A phenylalanine on one strand of ketosteroid isomerase from Sphingomonadales offers a broad aromatic face to a binder, with aliphatic side chains, tyrosines and a few charges nearby. This enzyme is the target, and the binder is a 91-residue miniprotein that meets it mainly through its strands. All structures and outcomes here are computed predictions, and none comes from an assay.

Target sequence: MGRQDVRGIAADYAALMAAGHMDQAALKYWHEDIATFEAVPGEHAETRGRAETAAKAEWWAANHEIHGFRSEGPFVNGDSFLIVMDLDVTPNGGARTHVREIVGYKVAGGKVVEERYYY

Starting binder, which is the first lead: MEEREFRAGGRRVRIFIFFIPDVSPRVRERVRELVRRFEEGLRSGEDPERLFERLERALRRTARLKDLLLFVLEDYIVLVVDVEEDSEEDR

The two are predicted to dock like this:
């Protein structure tokens, strides 16, 4: 087994994200024990495993209308990469807004094992 | 989120600073000043890893950090500073 290709993984992950294919990115790259961390406390602030993480994604999608998505990067260093995200969204019951944040990823064994948000 | 972009030493530099709402204006200003010194060091050609070590020490005296990351590659530098709370609590 050769060295994992973090640059290739990051590039493909970012491309899937930019194309709106996050379910494909999850299927291809999420480790079964993936851990995720939001920047603030609250519901889904931490998730463990694919099921909890998918539930967070479904909850978010059910509560926002996405009007636009842009990303920048990935910025790759060792077994980690960062993506800067720009979202044009309307949260349910709220006003249309622009969200800009960073998501960081750790890769192990060719899979994403950690996803951490900065906002 | 506060961000800066410039070029130094043949690299594209991206800096991102995050504060939770409770971080005081005084601490925010001090963090910004420390980051500016890091930027000045990069523009002067100083070693990014040494600058980062200096920055980290100074930041930890100023604030509690949720995270602090430095990515240094041939074509870019990325710094992320994520401040959780004042280090000089109750002053």
């Amino acid at each position: 087994m050769g060295r994992q290709d973090v640059r290739g993984i990051a590039a493909d992950y970012a491309a899937l994200m930019a194309a709106g294919h996050m379910d494909q990115a999850a299927l291809k790259y999420w480790h079964e024990d993936i851990a995720t961390f939001e920047a603030v406390p609250g519901e889904h602030a931490e998730t463990r495993g694919r099921a909890e993480t998918a539930a967070k994604a479904e909850w978010w999608a059910a509560n926002h209308e996405i009007h636009g998505f842009r990303s920048e990067g990935p910025f790759v260093n060792g077994d980690s990469f960062l993506i800067v995200m720009d979202l044009d969204v309307t949260p349910n019951g709220g006003a249309r807004t622009h969200v800009r944040e960073i998501v960081g990823y750790k890769v192990a064994g060719g899979k994403v094992v950690e996803e951490r948000y900065y906002y | 989120m506060e961000e800066r972009e410039f070029r130094a030493g043949g690299r594209r530099v991206r800096i991102f600073i995050f504060f939770i709402p409770d971080v005081s204006p005084r601490v925010r200003e001090r963090v910004r000043e420390l980051v500016r010194r890091f930027e000045e060091g990069l523009r002067s050609g100083e070693d990014p890893e040494r600058l980062f070590e200096r920055l980290e020490r100074a930041l930890r005296r100023t604030a509690r950090l949720k995270d602090l990351l430095l990515f240094v590659l041939e074509d870019y530098i990325v710094l992320v500073v994520d401040v959780e709370e004042d280090s000089e609590e109750d002053r």

The binder's Glu5 and Ile77 have no steady hold on the target, so if I introduce Glu5Arg+Ile77Val, does predicted binding go down?

No, it goes up, and this variant becomes the current lead. Arg5 forms a salt bridge with target Glu72, despite lying near the like charge of target Arg100, while Val77 makes no lasting contact. The bridge is the likelier cause, though neither edit is tried alone.

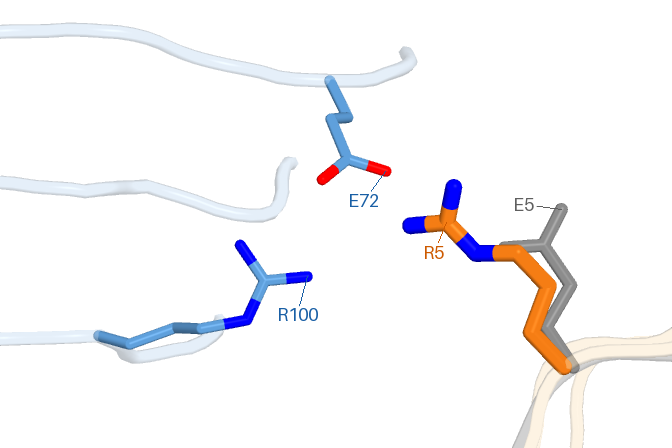
Glu5Arg is shown with target Glu72 and Arg100, the old side chain in gray, the new in orange and the target's residues in blue. Throughout, dashed lines are the polar contacts of just the one model drawn; the text counts only contacts that most of the models share.

Binder Phe16 rests on target Val84 and Ile102, and Phe18 on Ile102, Tyr118 and Tyr119. Does Phe16Leu+Phe18Asp hurt or help predicted binding?

It hurts badly, and no reliable pose emerges. Removing both rings while putting a carboxylate against a hydrophobic patch probably costs too much.

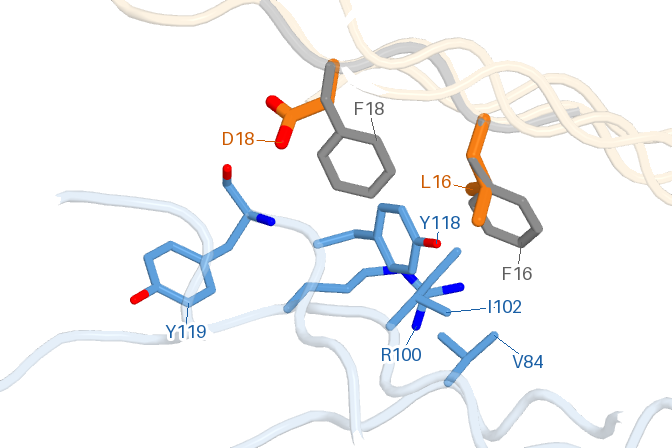
Phe16Leu+Phe18Asp is laid onto the earlier pose, near target Val84, Ile102, Tyr118 and Tyr119.

Besides Phe16 on its patch, binder Leu73 touches target Asn77, Tyr76 lies against Phe75 and hydrogen-bonds to the Val76 backbone, and Asp82 touches Tyr118. Is Phe16Pro+Leu73Lys+Tyr76Gly+Asp82Asn predicted to be a better, worse or equivalent binder?

Far worse, with no trustworthy placement on the target. Proline and glycine both tend to destabilize strands, and here they also replace interface rings, but the blame cannot be divided.

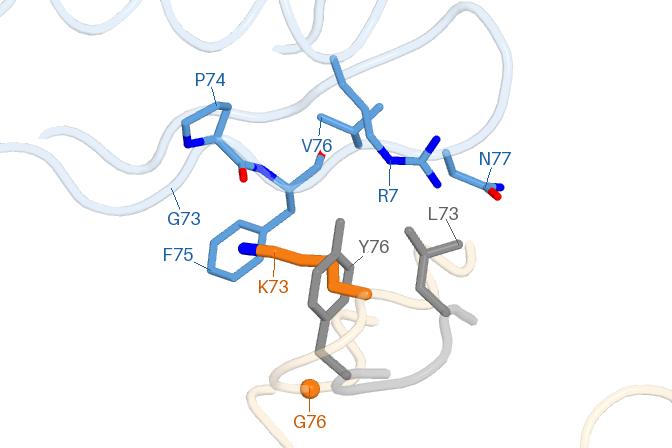
Leu73Lys and Tyr76Gly are laid onto the earlier pose, near target Phe75, Val76 and Asn77.

With binder Phe16 still on target Val84 and Ile102, and Leu73 on Asn77, is Phe16His+Leu73Asp a weaker or stronger predicted partner?

Apparently neither, so the current lead stays. His16 keeps Ile102 but loses Val84, and Asp73 pairs with target Arg7. Binder Arg14, Leu69 and Leu70 also gain contacts, so gains may offset the loss.

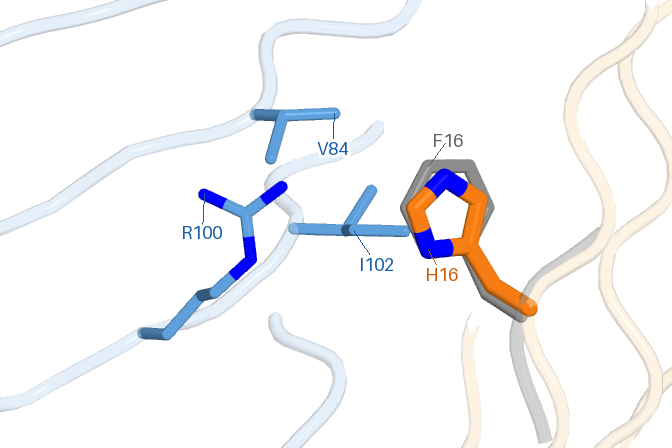
Phe16His is shown with target Val84, Arg100 and Ile102.

Binder Arg14 pairs with target Glu72 near Arg100, while helical Glu49 has no steady contact. If I introduce Arg14Leu+Glu49Arg, does predicted binding go down?

Yes, it drops. Leu14 trades the salt bridge for contact with target Phe75, Arg49 finds no partner, and binder Tyr76 loses its hydrogen bond. Either lost bond could matter, as could the charge reversal on the helix.

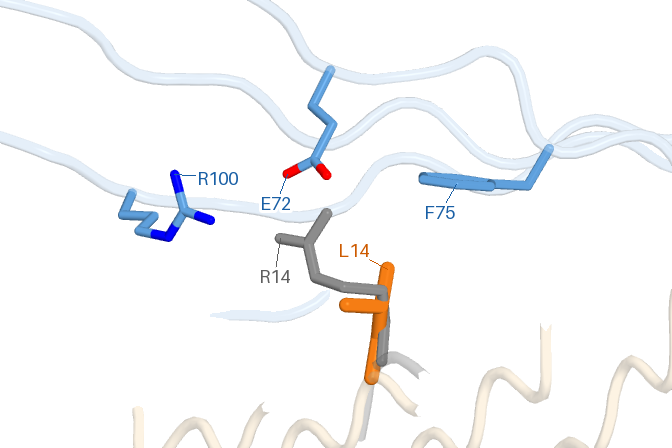
Arg14Leu is shown with target Glu72, Phe75 and Arg100.

Binder Phe71 nestles among target Phe75, Val76, Asn77, Phe81 and Leu82, and Leu73 touches Asn77. Does Phe71Leu+Leu73Met hurt or help in the model?

It hurts. Leu71 no longer reaches Val76 or Phe81, although Met73 touches Val76 and Asn77. Leucine probably fills this site less well than a flat ring.

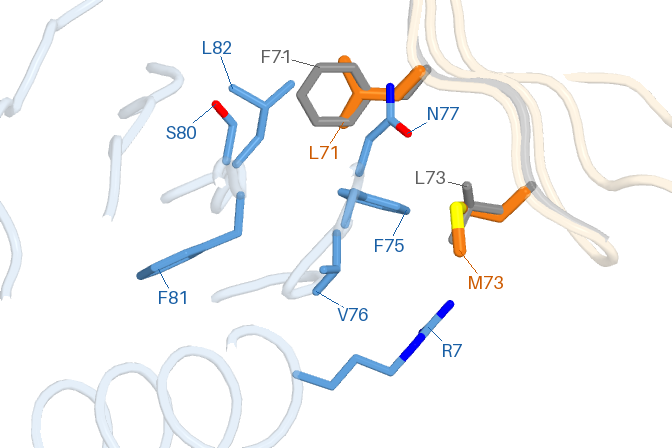
Phe71Leu+Leu73Met is shown with target Phe75, Val76, Asn77, Phe81 and Leu82.

Binder Lys66 hydrogen-bonds to the backbone of Ala39, in a target loop. How does Lys66Leu rate in prediction: better, worse or equivalent?

Far worse. Leu66 has no steady contact and no side-chain donor to offer. As the only edit, it suggests that lysine's long reach and charged tip anchor this end of the interface.

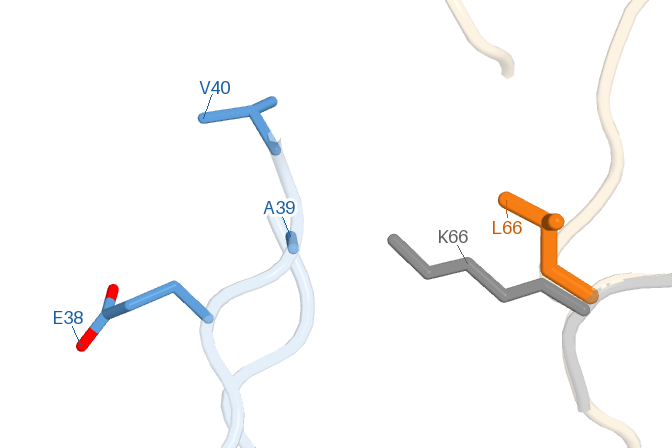
Lys66Leu is shown with target Glu38, Ala39 and Val40.

Binder Arg14 pairs with target Glu72, Phe18 covers Ile102, Tyr118 and Tyr119, Leu73 touches Asn77, and Asp90 has no steady partner. Is Arg14Leu+Phe18Val+Leu73Asn+Asp90Glu a weaker or stronger predicted partner?

Stronger, it appears, and it becomes the current lead. Leu14 meets Phe75, Val18 keeps only Tyr119, and Asn73 and Glu90 stay free. Binder Arg12 now pairs with Glu72, Met1 reaches Ile102 and Leu69 reaches Tyr118. Neighbours thus seem to take over vacated roles, which may be why Arg14Leu fares better in this company, though no single edit earns the credit.

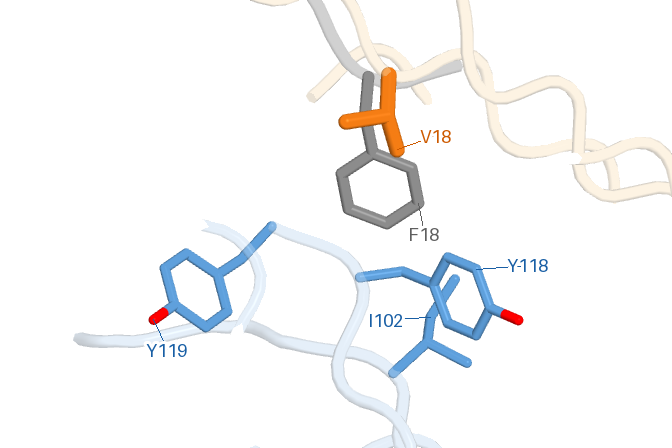
Phe18Val is shown with target Ile102, Tyr118 and Tyr119.

Binder Leu14 and Tyr76 lie on target Phe75, Tyr76 and Lys66 bond to target backbone, and Phe71 fills its site, now including Ser80. If I introduce Leu14Met+Lys66Ser+Phe71Ile+Tyr76Leu, does predicted binding go down?

Yes, steeply. Met14 and Leu76 still touch Phe75, but both hydrogen bonds vanish, and Ile71 misses Val76, Ser80 and Phe81. Given Lys66Leu, losing the lysine probably contributes.

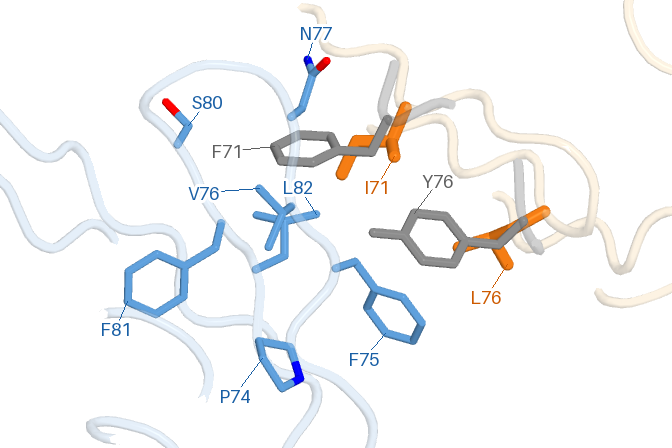
Phe71Ile and Tyr76Leu are shown with target Phe75, Val76, Ser80 and Phe81.

Binder Val72, next to Phe71 on the third strand, has no steady target contact. Does Val72Pro hurt or help predicted binding?

It helps, and this variant is the new current lead. Pro72 settles against target Asn77. Proline often disrupts strands, but here it may fix the backbone in a shape that suits the target.

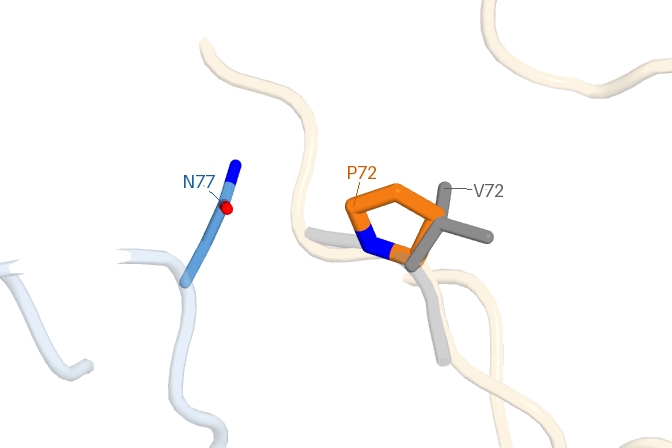
Val72Pro is shown with target Asn77.

Binder Ala63 sits in a loop without lasting target contact. Is Ala63Val modelled as better, worse or equivalent?

Equivalent, and it is not kept. Val63 also stays clear, so its extra bulk presumably has nothing to grip.

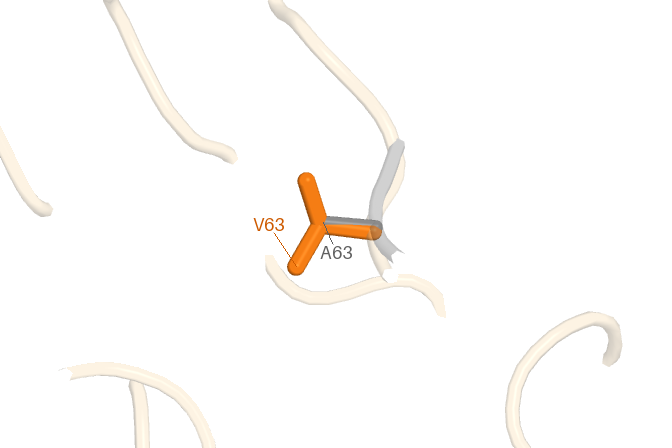
Ala63Val is shown, with no target residue close enough to draw.

Binder Phe71 touches target Phe75, Val76, Asn77, Ser80, Phe81 and Leu82. Is Phe71Ile alone a weaker or stronger predicted partner?

Weaker, it appears. Ile71 loses Val76, Ser80 and Phe81, and binder Pro72 leaves Asn77. Hydrophobicity alone seems insufficient without the ring's reach and shape.

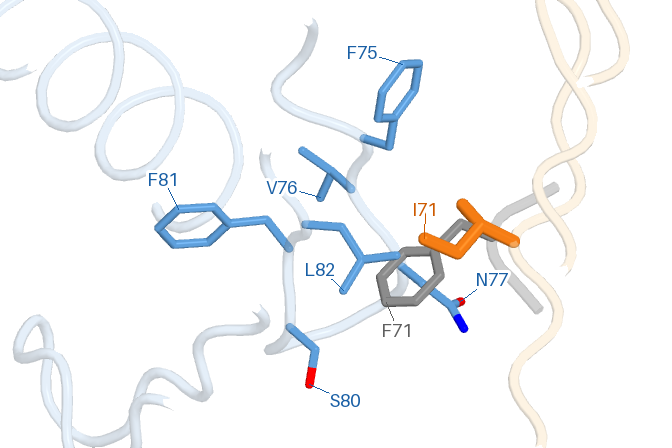
Phe71Ile is shown with target Phe75, Val76, Asn77, Ser80, Phe81 and Leu82.

Binder Phe71 occupies that same site, while Tyr76 touches target Phe75 and bonds to the Val76 backbone. If I introduce Phe71Trp+Tyr76Phe, does predicted binding go down?

Yes, it drops. Trp71 retains the site except for Val76, and Phe76 keeps Phe75 but lacks the hydrogen-bonding hydroxyl. Binder Leu70 and Pro72 both lose target Asn77, and Val80 loses Ile102. The larger ring, the missing hydroxyl or both could be responsible.

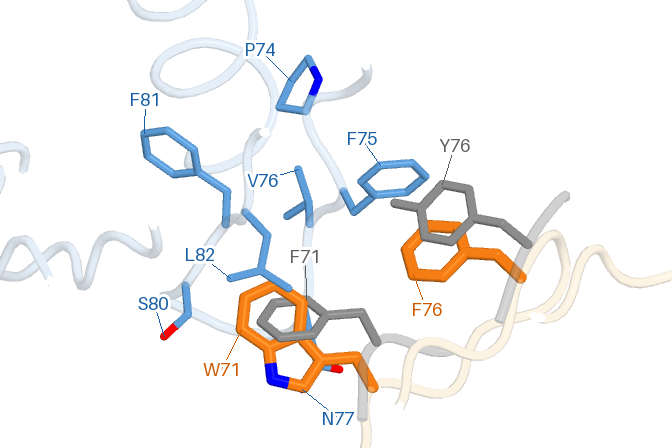
Phe71Trp+Tyr76Phe is shown with target Phe75, Val76, Asn77 and Phe81.

Glu88 and Glu89, in the binder's tail, hold no steady target contact. Does Glu88Pro+Glu89Gly hurt or help predicted binding?

Neither, and the current lead stands. The new residues are equally unengaged, suggesting that these charges add little.

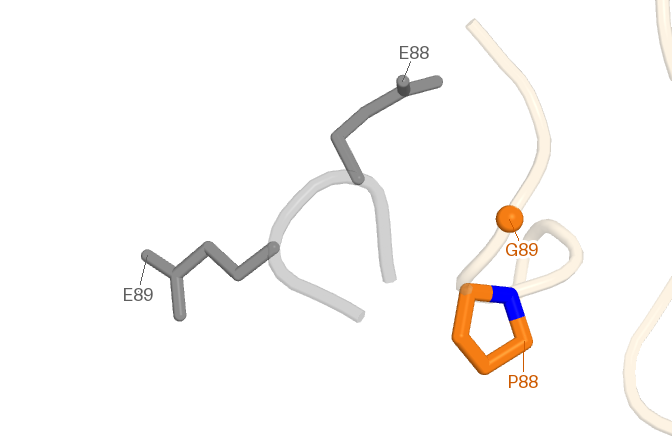
Glu88Pro+Glu89Gly is shown with the old binder laid onto the new pose and no target residue close enough to draw.

Binder Leu14 touches target Phe75, Asp67 hydrogen-bonds to Tyr118, Phe71 fills its site, and Val80 meets Ile102 and Tyr118. Does Leu14Gln+Asp67Lys+Phe71His+Val80Gly come out better, worse or equivalent in prediction?

Far worse, with no dependable pose. Stripping hydrophobic surface while reversing a charge is a plausible cause, but the edits cannot be separated.

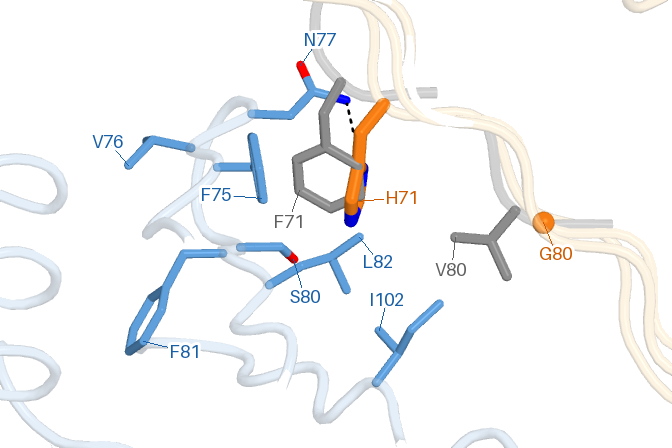
Phe71His and Val80Gly are shown with target Phe75, Phe81, Leu82 and Ile102.

Binder Glu74 lies in a loop with no steady target partner. Is Glu74Asp a weaker or stronger predicted partner?

Apparently neither, so it is left behind. Asp74 keeps the charge and likewise makes no lasting contact.

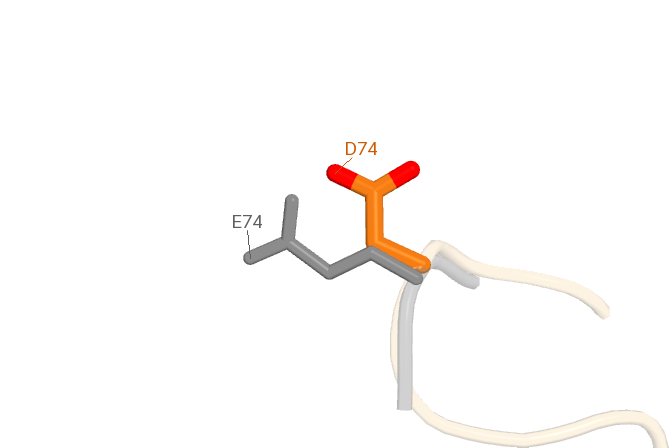
Glu74Asp is shown, with no target residue near enough to draw.

Binder Arg5 and Arg12 pair with target Glu72, Asp67 bonds to Tyr118, and Val80 touches Ile102 and Tyr118. If I introduce Arg5Phe+Arg12Lys+Asp67Arg+Val80Gln, does predicted binding go down?

Yes, sharply. Phe5 rests on target Arg100 and Lys12 disengages, so both bridges to Glu72 go. Arg67 and Gln80 hydrogen-bond to Tyr118, and Arg67 pairs with target Glu114, but it also approaches the positive Lys106 and Arg116. Binder Lys66 loses Ala39. Repulsion and lost anchors probably outweigh the new bonds.

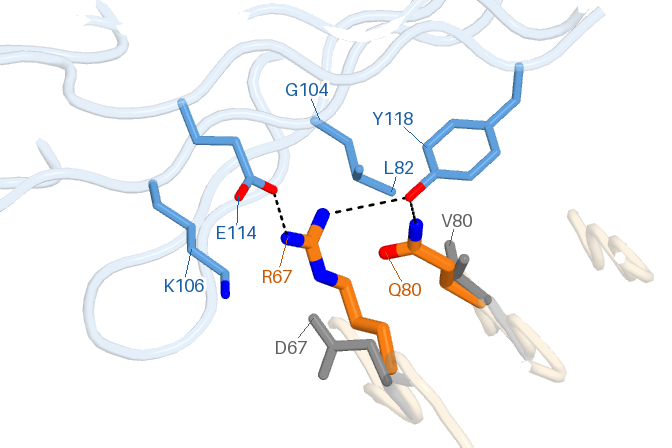
Asp67Arg and Val80Gln are shown with the old binder laid onto the new pose, near target Leu82, Lys106, Glu114 and Tyr118.

The best design overall carries Glu5Arg+Arg14Leu+Phe18Val+Val72Pro+Leu73Asn+Ile77Val+Asp90Glu. It is predicted to bind far better than the start, with a confidently modelled interface.

Final binder: MEERRFRAGGRRVLIFIVFIPDVSPRVRERVRELVRRFEEGLRSGEDPERLFERLERALRRTARLKDLLLFPNEDYVVLVVDVEEDSEEER

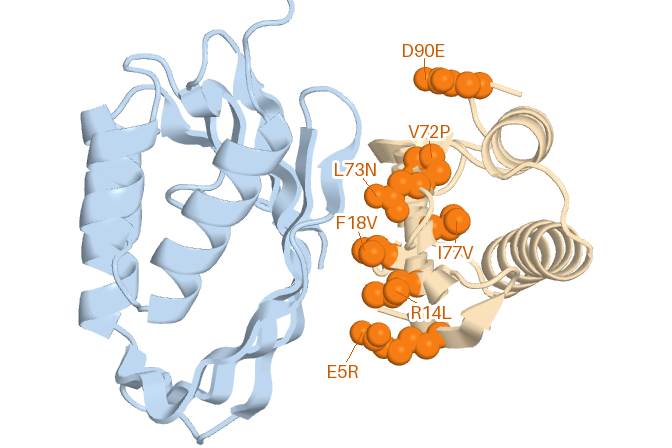
The final complex has the target in pale blue and the binder in pale orange, with side chains that differ from the start as orange spheres.

What does this target want from a binder?

On the evidence of single edits, the predictions favor phenylalanine at binder position 71 beside target Phe75 and Phe81, lysine at 66 reaching the Ala39 backbone, and proline at 72 against Asn77. Combined edits give softer support for Tyr76 with its hydroxyl, arginines at 5 and 12 facing target Glu72, a ring at 16 over Ile102, and Asp67 and a hydrophobic residue at 80 beside Tyr118. Smaller hydrophobic side chains can serve at 14 and 18 when neighbours fill in.

The predictions argue against aliphatic replacements at 66 or 71 and, less certainly, against a positive charge at 67, a carboxylate at 18, and proline at 16 or glycine at 76 or 80. The edits tried at loop positions 63, 74, 88 and 89 make little predicted difference.